# Fitting a helical minibinder to a GFA family protein

How can a small helical protein cover a surface that mixes oily and charged groups? The site on this GFA family protein from Vineibacter terrae offers hydrophobic strands and loops alongside serines, acids and arginines, so a binder must bury nonpolar surface without stranding polar groups.

Target sequence: MTEQTREGGCQCGAIRYRITGEAAFAAVCHCAMCRRAHAAPSVAWAMFEESQVRFVADRPKTYASSAEAQRGFCPACGTQICFTASFIPGLIDIAIGSLDQPETLSPTLHYWDSRRLPWVHIGDDWPRFPELPPVG

Starting binder, 72 residues: QSLLEQLEREFRRAYRELRGRPDFPVRIARRGYRAVKRIRRRRRLSSDEQDELASFAYFALQYAIKKIRKEQ

A model of the two together, with the target as the first chain:
């Protein structure tokens, strides 16, 4: 049986990736850092093992958004692609909006909802957490 | 108590429960525990920077826990 495969990349095509298998998690972040990094009201993320994600053309360039966090983007067109943290290698967040068919990978929750902009109105019935979901 | 303190405690619990196993989920728990301790000691991080790191650490911890539980 063939494993599920998804493709995606940047607007200009310089960055292309292929993902095999399911995401560990998919969620919408409303935090200030994600909003600024993407110039958008929120960012939908899907977390994978790095071994599930293969960059098949150019690799993203990275910006150190903090001492141990890297945001990967296309240096030619600016598209924001991924997030990694050096303190936990082996895992990668992919911006769902960079998939060729983002409708095939749905988030299941909202986090940092306490930071949600007042003019953003959520229409889904997913759980909303002011910060992170319960730990434990 | 702060979000980072909560995460440090949960990562410590996960690491202690799984100590001695060489697989990827245990490495994530161990590295996450050490990293959260280091992050808490970094006085130059803004609250926003701490939140982004805590968010990634949280989902990484949940991933490790899920993998361990499926193997049992």
């Amino acid at each position: 049986m063939t494993e599920q495969t998804r493709e995606g990349g940047c607007q200009c095509g310089a960055i292309r990736y292929r993902i095999t298998g399911e995401a560990a998690f998919a969620a919408v972040c409303h935090c200030a850092m994600c909003r600024r990094a993407h110039a958008a009201p929120s960012v939908a993320w899907a977390m994978f093992e790095e071994s599930q994600v293969r960059f098949v053309a150019d690799r993203p360039k990275t910006y150190a958004s903090s001492a141990e966090a890297q945001r990967g983007f296309c240096p030619a067109c600016g598209t924001q692609i991924c997030f990694t943290a050096s303190f936990i290698p082996g895992l990668i967040d992919i911006a769902i909006g960079s998939l060729d068919q983002p409708e095939t990978l749905s988030p299941t929750l909202h986090y940092w909802d306490s930071r949600r902009l007042p003019w953003v109105h959520i229409g889904d019935d997913w759980p909303r957490f002011p910060e992170l979901p319960p730990v434990g | 108590q702060s979000l980072l303190e909560q995460l440090e405690r949960e990562f410590r619990r996960a690491y202690r429960e799984l100590r001695g196993r060489p697989d990827f989920p245990v490495r994530i728990a161990r590295r996450g525990y050490r990293a959260v301790k280091r992050i808490r000691r970094r006085r130059r991080l803004s609250s926003d920077e701490q939140d982004e790191l805590a968010s990634f650490a949280y989902f990484a911890l949940q991933y490790a826990i899920k993998k361990i539980r499926k193997e049992q």

All structures and binding effects here come from computation and should not be taken as laboratory results. Mutations always refer to the binder, and each mutant is built on and compared with the running best, initially the starting design.

## F24V/L53Q

Problem: F24 in helix 2 rests on target E49, G90 and L91, and L53 in helix 3 on target E68 and F87. What happens when one shrinks and the other turns polar?

Solution: Computed binding holds steady. V24 only grazes target E49, while Q53 keeps F87 and hydrogen-bonds to S66 and the A67 backbone. These bonds may offset lost packing.

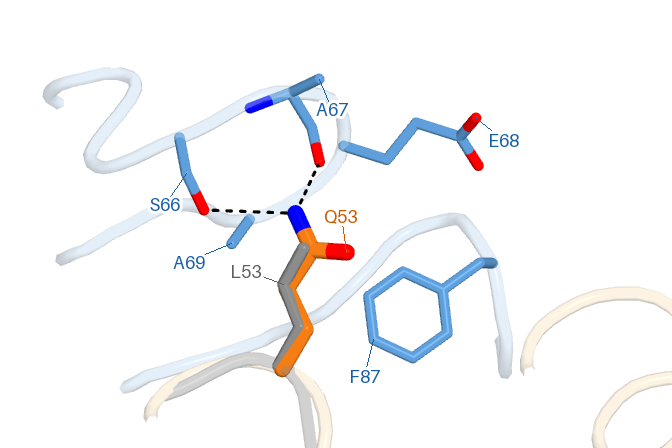
L53Q near target S66, A67, E68 and F87, with the old side chain gray, the new one orange and target residues blue. Throughout, dashed lines are the polar contacts of just the one model drawn; only those that persist from model to model count as bonds in the text.

## F24L/E52A

Problem: Besides trimming F24, this removes E52, a helix 3 acid that touches target M33, A69 and F83, hydrogen-bonds to S65 and S66, and pairs with R71. Does that network matter?

Solution: Predicted binding is about the same. L24 retains target E49 and G90, and A52 only M33. A new salt bridge from binder D48 to target R115 may compensate.

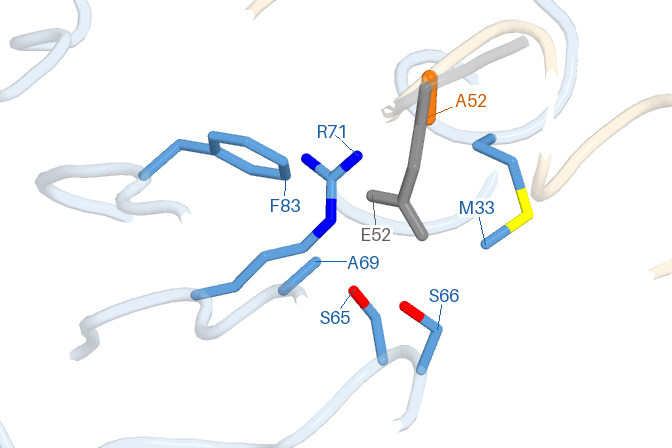
E52A near target M33, S65, S66 and R71.

## F11K/K66G

Problem: F11 in helix 1 barely reaches target I88, and K66 in helix 3 skims target A24. What follows from replacing them?

Solution: Computed binding goes down. Neither replacement keeps a steady contact, and binder F24 loses its packing. Removing an aromatic ring and adding flexible glycine may unsettle the helices.

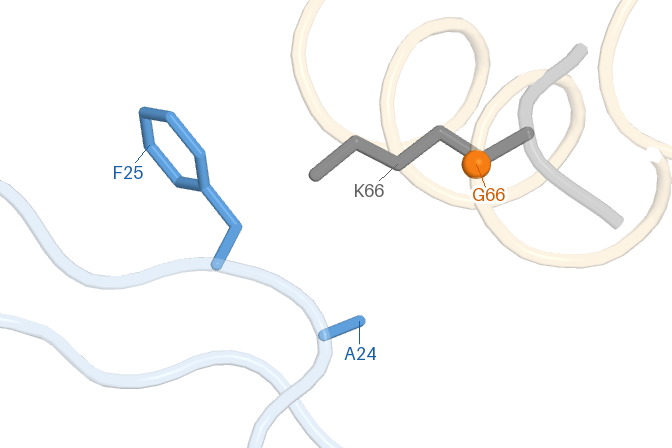
K66G near target A24 and F25.

## L3K/F56W

Problem: L3 in helix 1 touches target W112 and L132, while F56 in helix 3 nestles among target M47, F83, T84, A85, L91 and D93. How do lysine and a larger ring fare?

Solution: There is no clear predicted change. W56 adds target F87, I88 and I92, including a backbone hydrogen bond at I88, but K3 merely brushes E131. The effects may cancel.

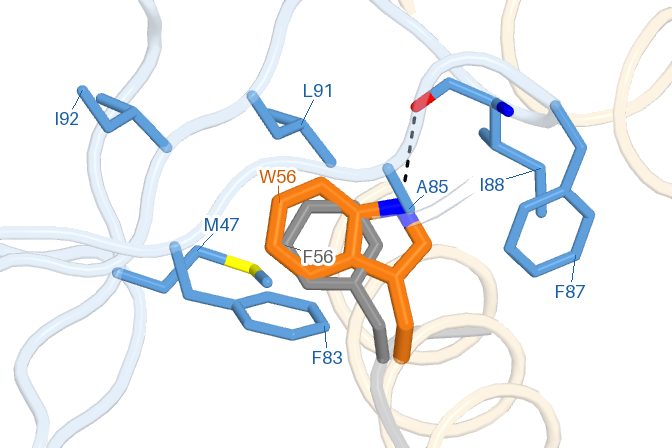
F56W among target M47, F83, I88 and L91.

## D48Y/S55I

Problem: In helix 3, D48 touches target M33 and S55 hydrogen-bonds to target W112. What does more nonpolar bulk do?

Solution: Computed binding stays level. Y48 still meets target M33, and I55 trades the hydrogen bond for packing against Y111, W112 and L132, perhaps an even exchange.

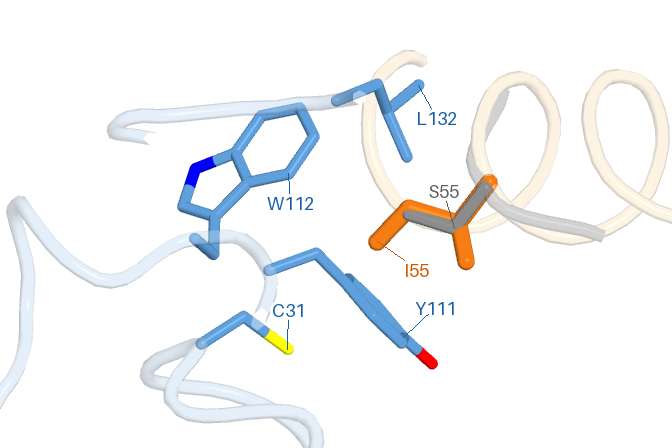
S55I beside target Y111, W112 and L132.

## D51E/K66E

Problem: D51 in helix 3 lies against target W112 and pairs with R115, while K66 skims target A24. What if both become glutamate?

Solution: The prediction hardly moves. E51 keeps both partners and E66 has no steady one, so the interface chemistry seems largely preserved.

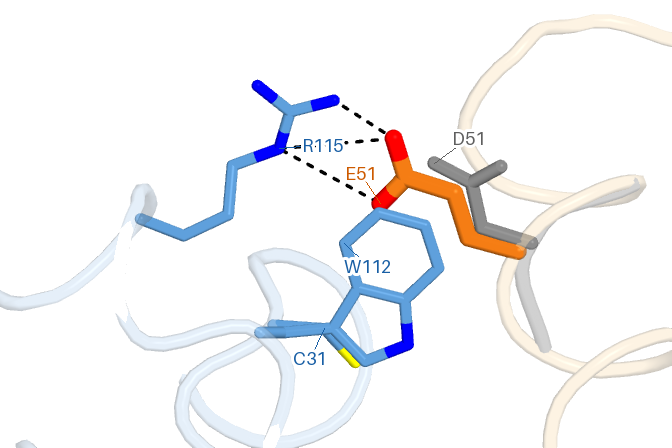
D51E beside target W112 and R115.

## F24L/S55R

Problem: F24 covers target E49, G90 and L91, and S55 bonds to target W112. How do leucine and a long cation compare?

Solution: Computed binding is essentially unchanged. L24 keeps only target E49. R55 reaches target C29, W45, F83 and Y111 and pairs with D93, but repulsion from nearby R71 may offset this.

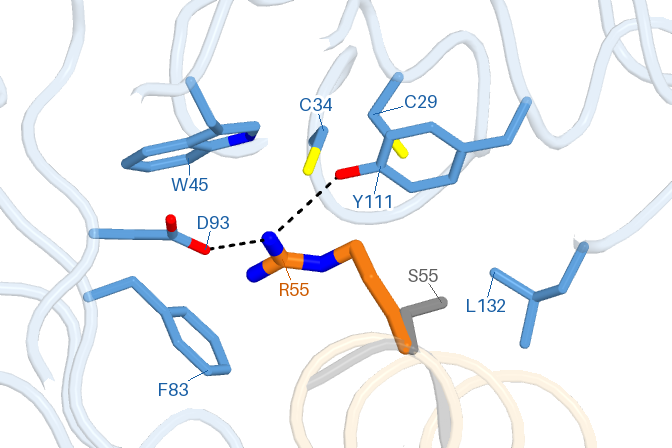
S55R among target W45, F83, D93 and Y111.

## R38G/E52Q

Problem: R38 in helix 2 forms a salt bridge with target E68, as E52 does with target R71. What does removing both charges do?

Solution: Neither a gain nor a loss is predicted. G38 loses contact, while Q52 preserves the packing and the bonds to target S65 and S66. The bridges appear dispensable, though binder D48 gains one with target R115.

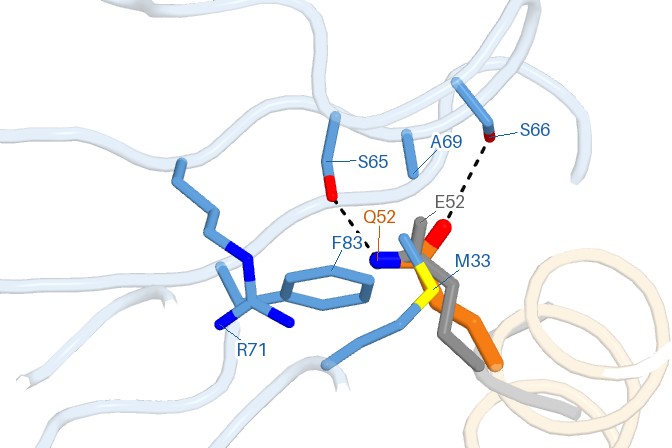
Target S65, S66 and R71 around E52Q.

## D51N/A57L

Problem: D51 meets target W112 and R115, and A57 in helix 3 touches target F87. What comes of neutralizing one and enlarging the other?

Solution: The pair is predicted to boost binding and becomes the running best. N51 keeps target W112 without the salt bridge, and L57 spans F87 and I88. Fuller coverage of this hydrophobic loop is a plausible cause, but neither mutation is tested alone.

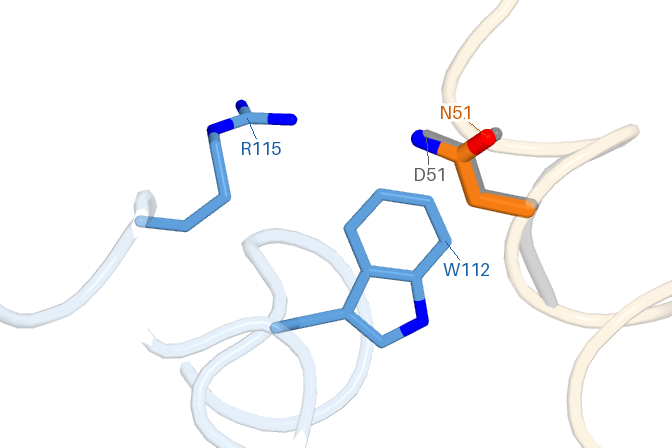
D51N beside target W112 and R115.

## L4H/L53E

Problem: L4 in helix 1 has no steady target contact, and L53 now rests only on target F87. What do polar replacements bring?

Solution: The result is a predicted loss. H4 stays off the target, while E53 keeps target F87 and hydrogen-bonds to S66 and the backbone of A67 and E68. The added contacts do not explain the decline.

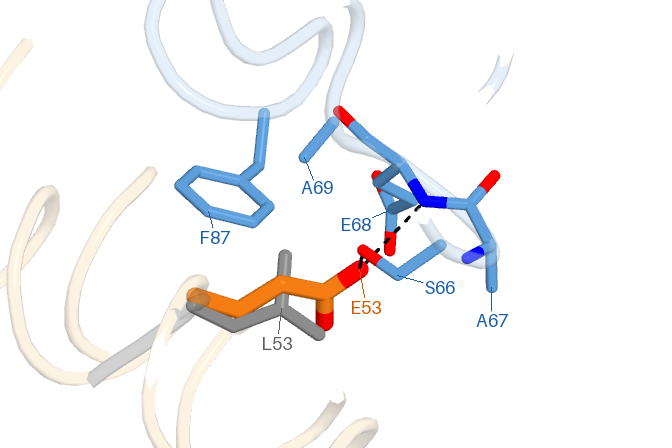
L53E near target S66, A67, E68 and F87.

## L53E/S55T

Problem: L53 touches target F87, and S55 bonds to target W112. How does the same glutamate fare alongside threonine?

Solution: Computed binding remains about even. E53 repeats its hydrogen bonds, and T55 keeps the bond to target W112 while packing on Y111 and L132. Glutamate thus seems tolerable, casting suspicion on L4H.

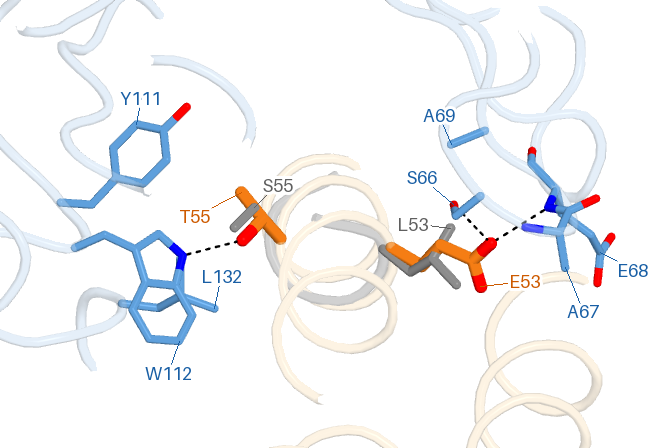
L53E/S55T near target S66, E68, Y111 and W112.

## L4H/S55T

Problem: L4 lies off the interface, and S55 meets target W112. What happens when histidine accompanies threonine?

Solution: This mutant is predicted to diminish binding. T55 makes the same contacts as before, and H4 again makes none. L4H is common to both losses among these overlapping pairs, suggesting that leucine supports the binder's own fold.

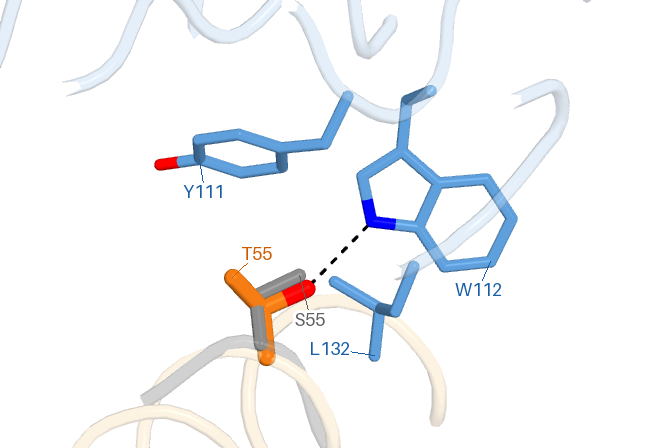
Target Y111, W112 and L132 around S55T.

## R42K/A60M

Problem: R42, in a binder loop, pairs with target E68, and A60 in helix 3 touches target I88. What do lysine and methionine change?

Solution: Computed binding goes down. K42 loses the salt bridge, while M60 reaches target F87, I88 and L91. Crowding or the missing bridge could be responsible.

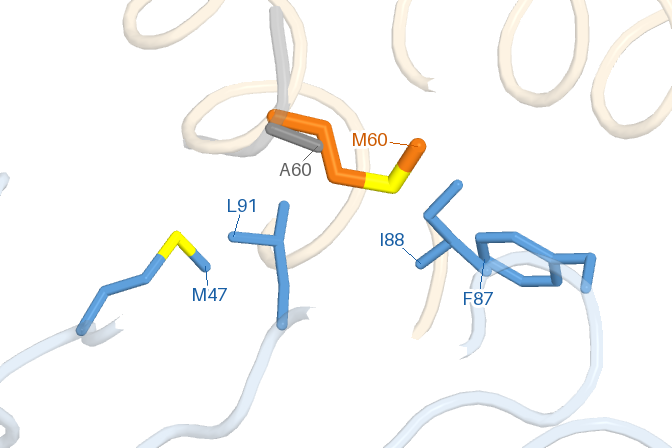
A60M among target F87, I88 and L91.

## E52P/S55R

Problem: E52 bonds to target S65, S66 and R71, and S55 to target W112. How does helix 3 respond to proline and arginine?

Solution: A large loss is predicted. P52 touches target C31, M33 and F83 without polar bonds, and R55 again pairs with D93 near R71. Earlier mutants tolerate R55, A52 and Q52, so proline's disruption of the helix backbone is the likely cause.

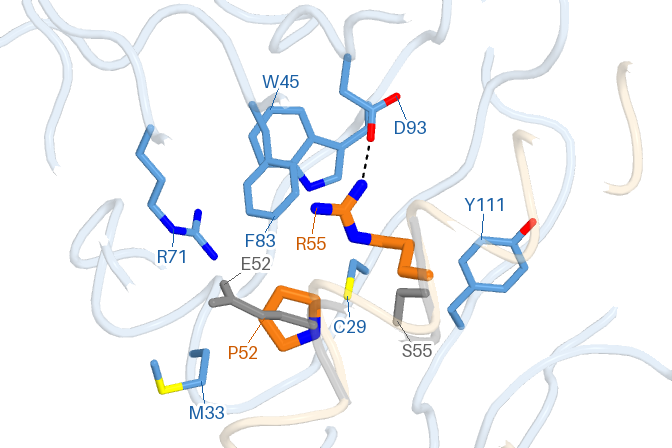
E52P/S55R near target M33, R71, F83 and D93.

## E10R/F56D

Problem: E10 in helix 1 touches target V135, and F56 fills the pocket around target M47, F83 and L91. What if one reverses charge and the other acquires it?

Solution: Computed binding falls. R10 keeps target V135 and adds G136, but D56 packs only on F83 and sits near the like charge of D93. Replacing a buried ring with an acid probably accounts for the loss.

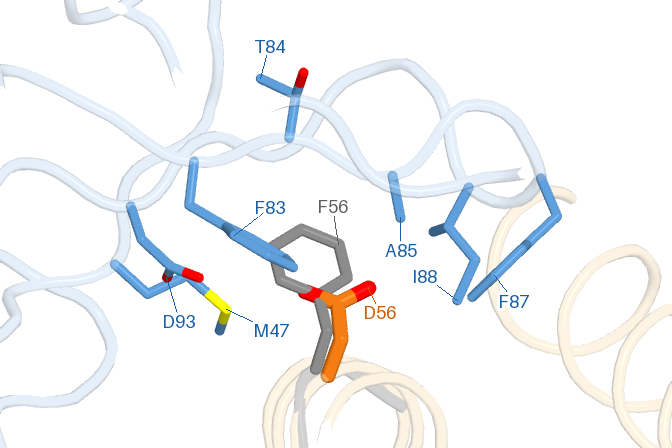
F56D near target M47, F83 and D93.

## V26G/S55T

Problem: V26 in helix 2 has no steady target contact, while S55 bonds to target W112. What do glycine and threonine do together?

Solution: They bring a large predicted gain and form the new running best. T55 again adds target Y111 and L132, G26 stays off the target, and binder R31 gains a bond to the target F87 backbone. Earlier S55T mutants show no gain, so V26G may help by letting helix 2 settle differently, although it is never tested alone.

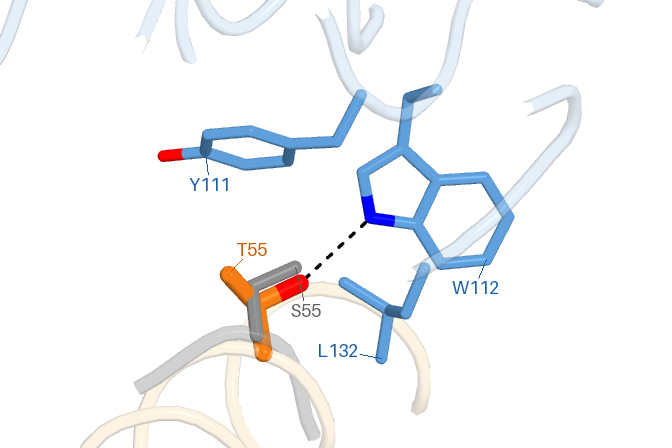
S55T beside target Y111, W112 and L132.

## What the target asks of a binder

The best design overall carries V26G/D51N/S55T/A57L and is predicted to bind far better than the start, with a confidently modelled interface.

Final sequence: QSLLEQLEREFRRAYRELRGRPDFPGRIARRGYRAVKRIRRRRRLSSDEQNELATFLYFALQYAIKKIRKEQ

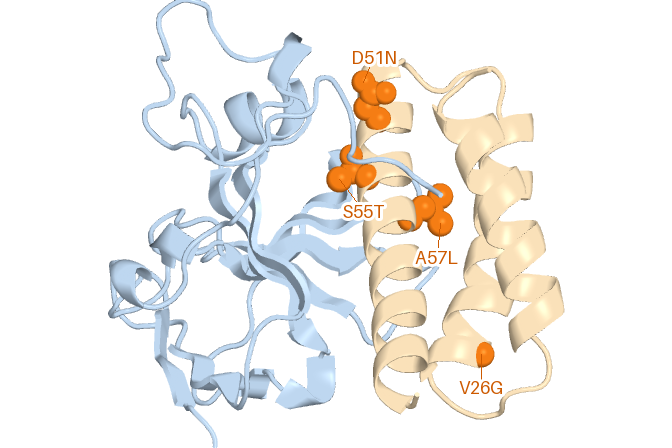
The final complex, with the target pale blue, the binder pale orange and side chains that differ from the start as orange spheres.

Helix 3 carries most of the modelled interface. The predictions favor an aromatic residue at binder position 56, in the pocket of target M47, F83 and L91. Binder Y58 covers target L132, P133 and V135, F59 meets target F25 and Y111, and Y63 bonds to target E49, though none of these three is varied.

The favored combination also has leucine at 57 against target F87, small alanine at 60 against I88, asparagine at 51 and threonine at 55 beside W112, and glycine at 26. Positions 52 and 53 accept several polar side chains, and individual salt bridges often appear expendable.

The predictions argue against an acid at 56 and proline within helix 3, and more tentatively against bulk at 60. They also favor keeping binder L4, F11 and K66, which make little or no target contact when mutated here but may hold the helices in shape.